User: An arginine sits in a loop beside a largely hydrophobic, helical surface on my target, the eukaryotic Transmembrane protein 256 homolog. I have a 69-residue minibinder for that site.

Target sequence: MAAVASVGQSVFYKIAGVSGFFAVIAGAYGSHAPSLNKPEAVKYKEVMQTGNLYHLVHTIVLLAVPFANKPKLVGGIFVTGMTLFSGSCYVVALAQNRKLGRLAPVGGTLLMAGWLAFLL

Starting binder sequence: SQFTIRIFEALIEMLKEQIADFQKDLAEAEAAEKTEEDEAEVEFIKGQIKTAKGVLEVLKALLEELRSQ

How do they fit together?

Model: Every structure and binding outcome here is a computed prediction, and none is measured in an assay. Two binder helices lie against the target, covering its hydrophobic residues from Leu100 to Leu120, while binder Asp25 forms a salt bridge with that arginine, Arg102. Below, residues numbered 70 or higher are the target's, and the rest are the binder's. Each variant is compared with the parent sequence, meaning the best design so far.

User: Claim: the variant with p.Gln48Met and p.Leu62Ser binds about as well as the parent sequence. True or false?

Model: False; it is predicted to bind worse. Both swaps are in the second helix. Met48 keeps the glutamine's contact with target Leu103 and adds Arg102, but Ser62 only grazes Leu73 and Ile77, which the leucine rests against. Losing that hydrophobic contact is a plausible cause, though neither swap is tested alone.

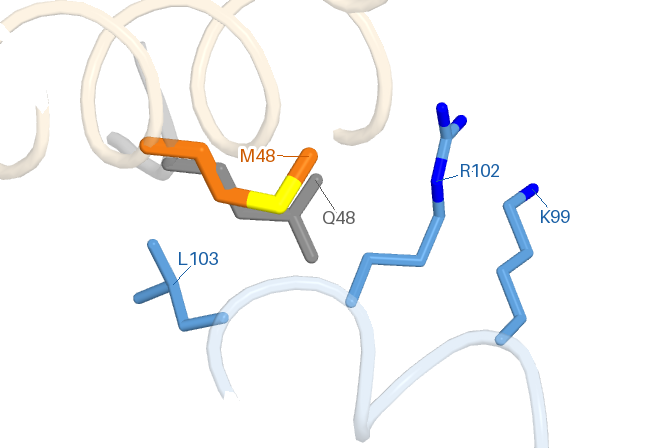
The p.Gln48Met swap, with the old side chain gray, the new one orange, and target Lys99, Arg102 and Leu103 blue. The close-ups each come from a single predicted structure, whose polar contacts are dashed; the description keeps to bonds found in a majority of the models.

User: Would p.Gln69Tyr hurt the binder's grip on the target?

Model: Yes, it is expected to weaken binding. Gln69, at the binder's tail, brushes target Lys70 and Leu120, whereas tyrosine finds no lasting partner. Binder Ala52 also loses touch with Val106. These small changes do not clearly explain the decline.

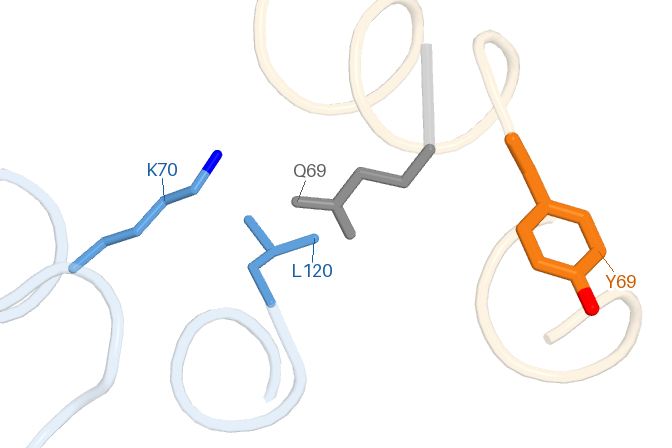
The p.Gln69Tyr swap beside target Lys70 and Leu120.

User: Is p.Gln18Ser neutral as far as binding goes?

Model: No, it is predicted to be detrimental. Gln18, in the first helix, lies against target Pro105 and Val106 and hydrogen-bonds to Thr109 and the Val106 backbone. Serine keeps none of this, probably because it is too short to reach, and the contact between Ala52 and Val106 goes too.

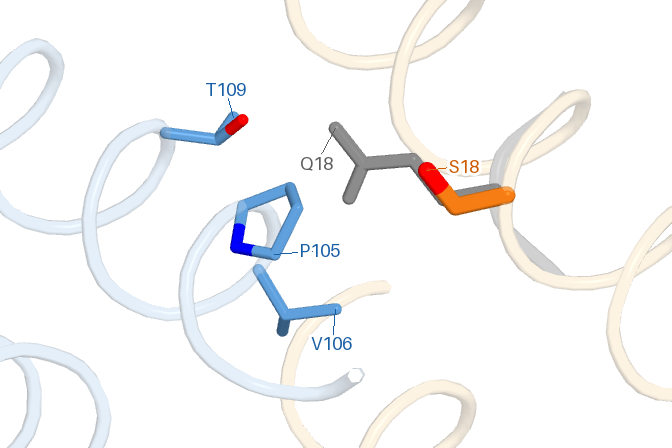
The p.Gln18Ser swap with target Pro105, Val106 and Thr109.

User: How does p.Gln18Phe look for binding?

Model: Promising: predicted binding improves, and this variant becomes the parent sequence. Phe18 gives up the glutamine's hydrogen bonds and Val106 contact but stays on target Pro105. Aromatic rings often stack well on proline, which may outweigh those losses. Elsewhere, binder Ile45 meets Arg102 and Gln48 hydrogen-bonds to it, while Phe22 leaves Leu103.

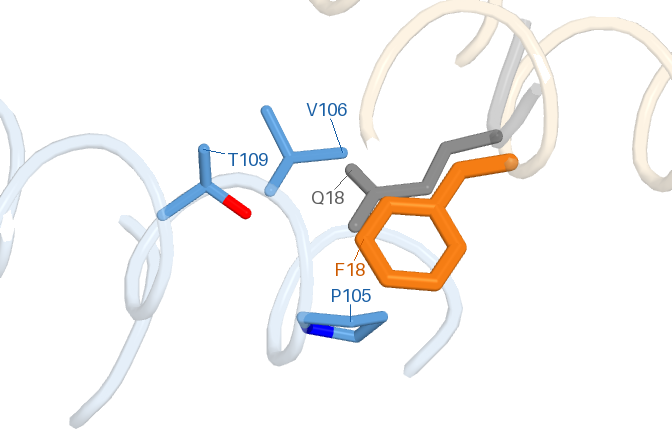
The p.Gln18Phe swap with target Pro105, Val106 and Thr109.

User: Does p.Leu15Phe disrupt association with the target?

Model: Yes, modelled association is severely disrupted. Leu15, in the first helix, sits against target Val106. The variant has no reliable bound arrangement, so there are no new contacts to read, but the rigid ring may be too bulky for this space.

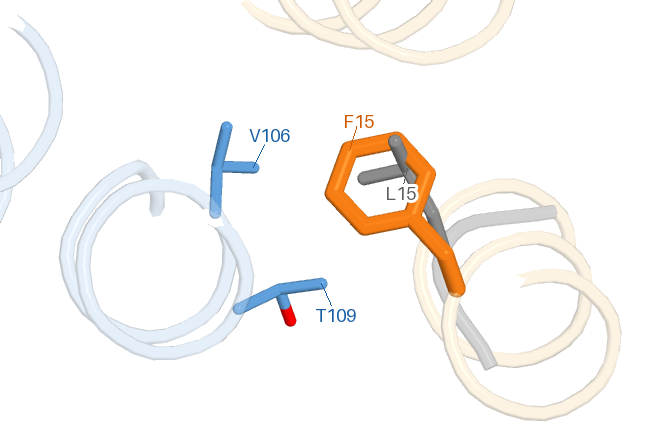
The p.Leu15Phe swap near target Val106 and Thr109.

User: Claim: the p.Phe22Leu variant and the parent sequence bind about equally. True or false?

Model: False; the variant is predicted to bind far worse. Phe22 reaches from the first helix to target Arg102 and Val106, and with leucine the binder cannot be placed with confidence. Being hydrophobic seems insufficient here. A broad aromatic face can lie along an arginine while also covering a valine, which leucine may not manage.

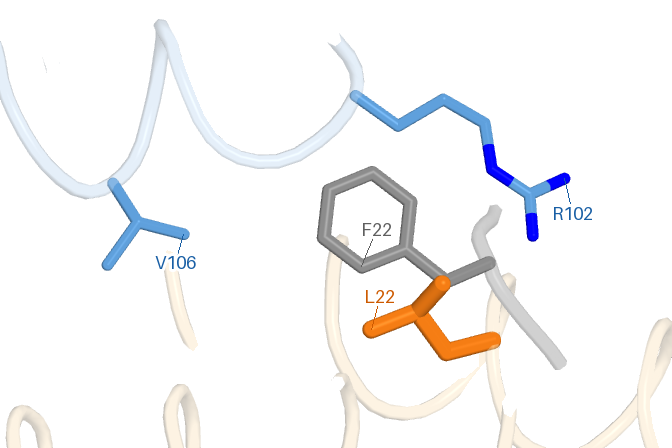
The p.Phe22Leu swap near target Arg102 and Val106.

User: Would p.Leu15Ala loosen the binder's grip?

Model: Yes, computed binding weakens. Alanine loses the leucine's contact with target Val106. Binder Phe18, Phe22 and Glu65 pick up Val106, Leu103 and Lys70 respectively, but Ile45 and Gln48 let go of Arg102. Together with the phenylalanine result, this suggests that position 15 needs a medium-sized side chain.

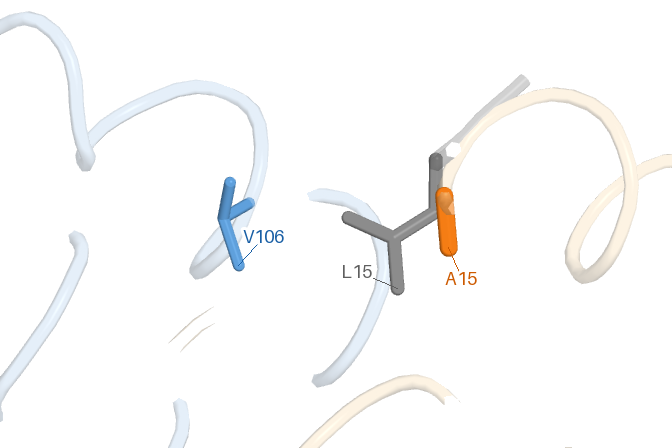
The p.Leu15Ala swap beside target Val106.

User: Is combining p.Phe44Met with p.Gln48Asp a neutral change?

Model: No, it is predicted to be beneficial, and both swaps join the parent sequence. In the second helix, Met44 rests on target Leu100 as the phenylalanine does. Asp48 stays against Arg102 and Leu103 and replaces the glutamine's hydrogen bond to Arg102 with a salt bridge. Binder Glu41 also gains a salt bridge with Lys99. Matching this positive patch with negative charge is a likely benefit, but the swaps come together, so neither can take sole credit.

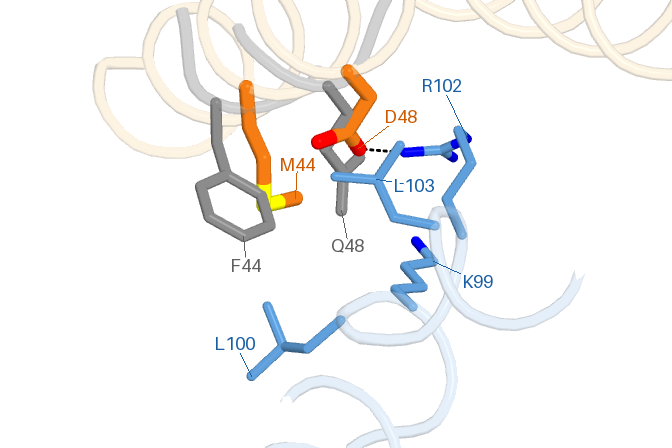
The p.Phe44Met and p.Gln48Asp swaps with target Lys99, Leu100, Arg102 and Leu103.

User: How does p.Leu11Ser look?

Model: Very poor; predicted binding deteriorates sharply. Leu11, in the first helix, nestles among target Thr109, Met112 and Ala113, whereas serine only skims Thr109. Binder Ala52 and Leu62 also lose Val106 and Ile77 respectively. A small polar side chain presumably leaves a gap in the hydrophobic middle of the interface.

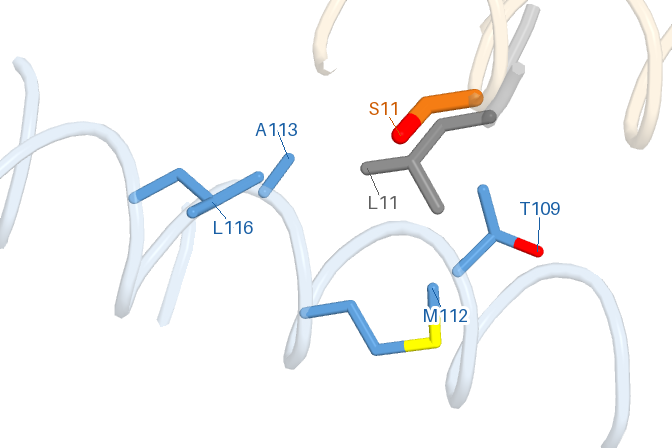
The p.Leu11Ser swap with target Thr109, Met112, Ala113 and Leu116.

User: Does p.Asp48Tyr disrupt association?

Model: Yes, association is predicted to suffer. Tyrosine still lies against target Arg102 and Leu103 and adds a hydrogen bond to the Lys99 backbone, but the aspartate's salt bridge is gone. So are the bridge from Glu41 to Lys99 and the contacts of Ile45 with Arg102 and Met14 with Thr109, although Val58 gains Ile77. Charge pairing appears to be worth more here than extra bulk.

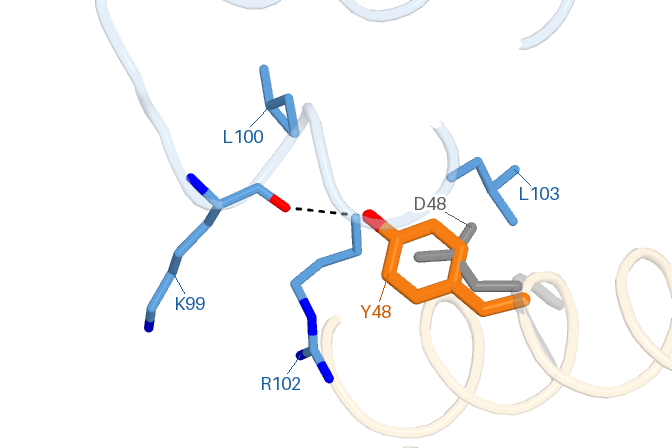
The p.Asp48Tyr swap with target Lys99, Leu100, Arg102 and Leu103.

User: Claim: the p.Thr4Met variant binds about as well as the parent sequence. True or false?

Model: True, their predicted binding is about equal, so the swap is not kept. Thr4, early in the first helix, hardly reaches target Leu119. Methionine settles against both Leu116 and Leu119, while binder Leu62 loses Ile77. The changes may cancel, or extra contact at this edge may count for little.

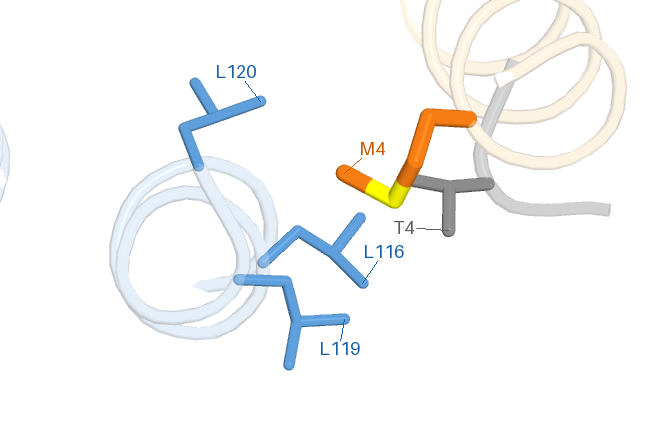
The p.Thr4Met swap near target Leu116, Leu119 and Leu120.

User: Would p.Phe18Tyr hurt the binder's grip?

Model: No, binding is expected to hold steady, and Phe18 stays. Either ring lies on target Pro105, though binder Met14 loses Thr109 in the variant. The ring seems to be what counts, with the hydroxyl tolerated but adding nothing evident.

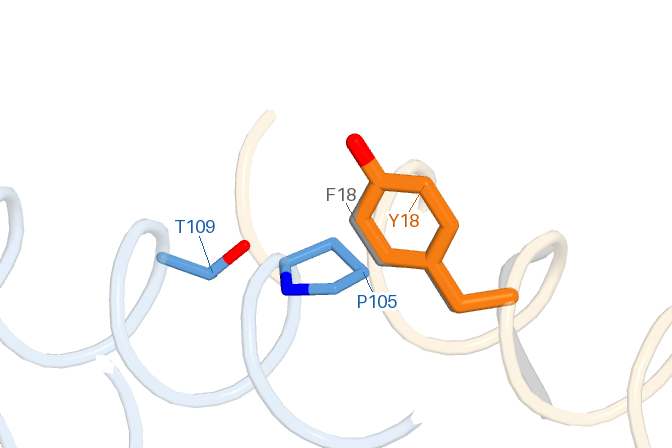
The p.Phe18Tyr swap beside target Pro105 and Thr109.

User: Is p.Leu15Gln a neutral swap?

Model: Yes, it is predicted to be neutral, and the parent sequence keeps leucine. Glutamine preserves the contact with target Val106. Elsewhere, Ala52 loses Val106 and Gln69 gains a hydrogen bond to the Leu120 backbone. Since glutamine is polar but close to leucine in size, and both alanine and phenylalanine do worse, fit probably matters more here than hydrophobicity.

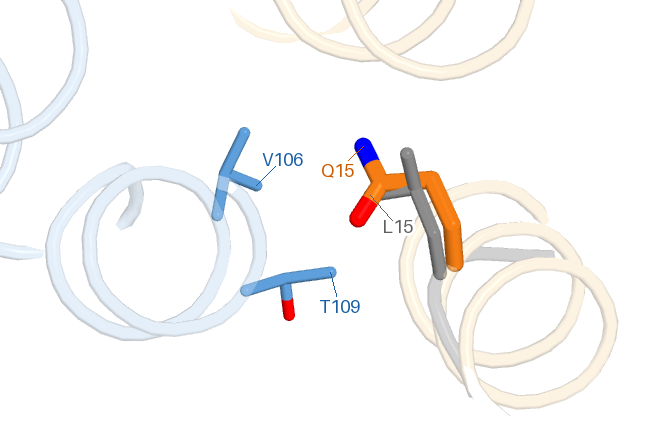
The p.Leu15Gln swap near target Val106 and Thr109.

User: How does p.Glu41Asp look for binding?

Model: Unremarkable, with computed binding essentially unchanged, so Glu41 remains. Both acids reach from the second helix to form a salt bridge with target Lys99. The flexible lysine can probably accommodate the shorter partner.

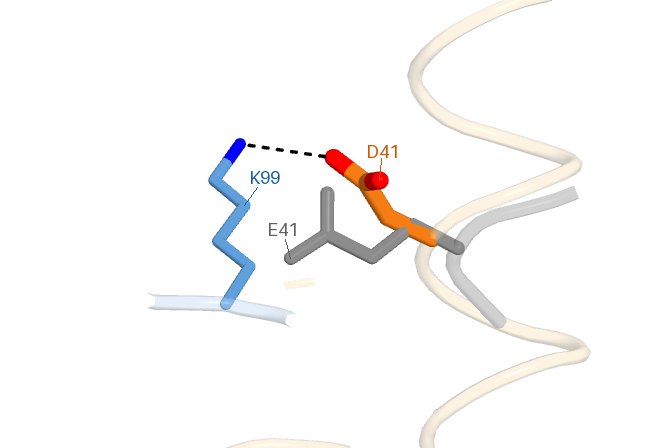
The p.Glu41Asp swap beside target Lys99.

User: Does p.Ile7Gly disrupt the binder's association with the target?

Model: No, predicted association improves, and the swap enters the parent sequence. Ile7, in the first helix, leans on target Leu116, which glycine scarcely reaches. Binder Leu11 now meets Leu116, Phe3 gains Leu119, and Met14 shifts from Thr109 to Met112, while Ala52 and Leu62 lose Val106 and Ile77. Glycine usually destabilizes a helix, but removing this side chain may let its neighbors sit closer to the target.

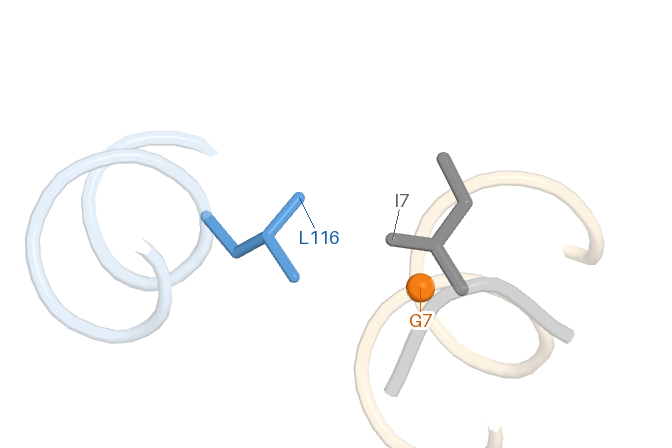
The p.Ile7Gly swap beside target Leu116.

User: Claim: the p.Ile45Asp variant and the parent sequence bind about equally. True or false?

Model: False; predicted binding is much worse. Ile45, in the second helix, lies against target Arg102, and the variant yields no trustworthy complex, so the cause is uncertain. Aspartate may remove nonpolar support for the arginine or crowd negative charge near binder Asp25 and Asp48. It is also a poor helix former.

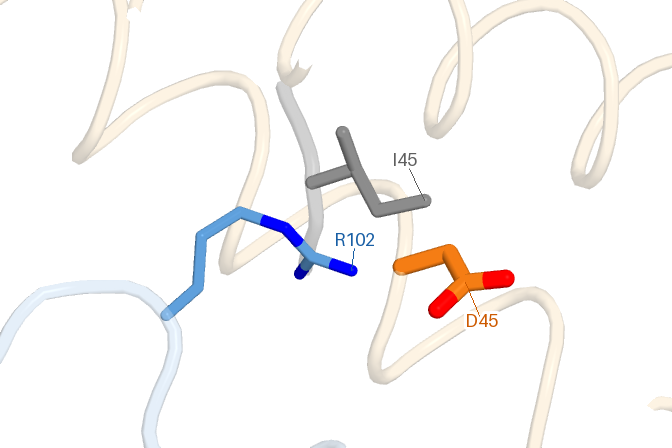
The p.Ile45Asp variant laid onto the pose of the parent sequence, with target Arg102.

User: Would p.Leu59Ile weaken the binder's hold?

Model: No, modelled binding stays about level, and the swap is not carried forward. Leu59, in the second helix, makes only glancing contact with target Thr109 and Ala113. Isoleucine sits against Ala113, and binder Ala52 regains Val106, but these additions bring no clear advantage.

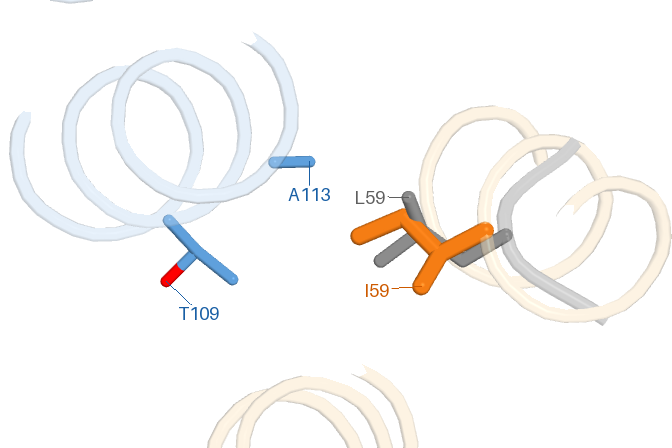
The p.Leu59Ile swap near target Thr109 and Ala113.

User: Which design comes out best overall?

Model: The one carrying p.Ile7Gly, p.Gln18Phe, p.Phe44Met and p.Gln48Asp. It is predicted to bind far better than the starting binder, and its interface is modelled with confidence.

Its sequence is: SQFTIRGFEALIEMLKEFIADFQKDLAEAEAAEKTEEDEAEVEMIKGDIKTAKGVLEVLKALLEELRSQ

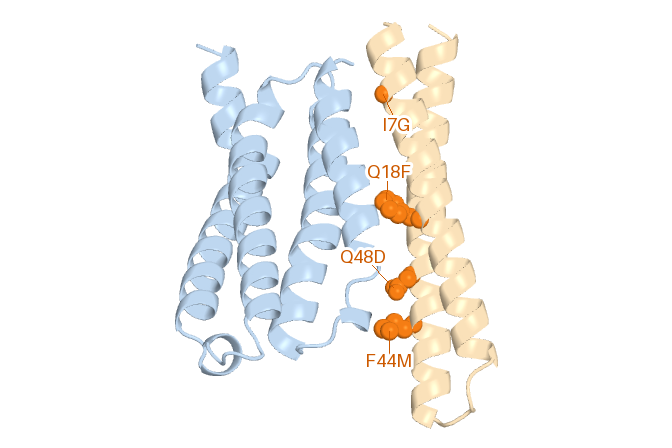
The whole final complex, with the target pale blue, the binder pale orange, and side chains that differ from the start as orange spheres.

User: What does this target want from a binder?

Model: Along the binder's first helix, the predictions favor a close fit of shape. That means a substantial hydrophobic residue such as Leu11 against target Thr109, Met112 and Ala113, and a medium-sized leucine or glutamine at 15 against Val106. It also means an aromatic ring at 18 on Pro105, and Phe22 across Arg102 and Val106. At position 7, glycine is preferred to isoleucine, apparently because it makes room.

On the second helix, they favor acids at 41 and 48, paired with target Lys99 and Arg102, beside nonpolar Ile45. Met44 on Leu100 and Leu62 on Leu73 belong to the best design, but their separate contributions are unresolved.

The predictions argue against serine at 11 or 18, alanine or phenylalanine at 15, leucine at 22, and tyrosine at 48 or 69. Added contact at 4 or 59 offers no clear gain. Charge also needs careful placement: positions 45 and 48 both touch target Arg102, yet the predictions favor aspartate only at 48.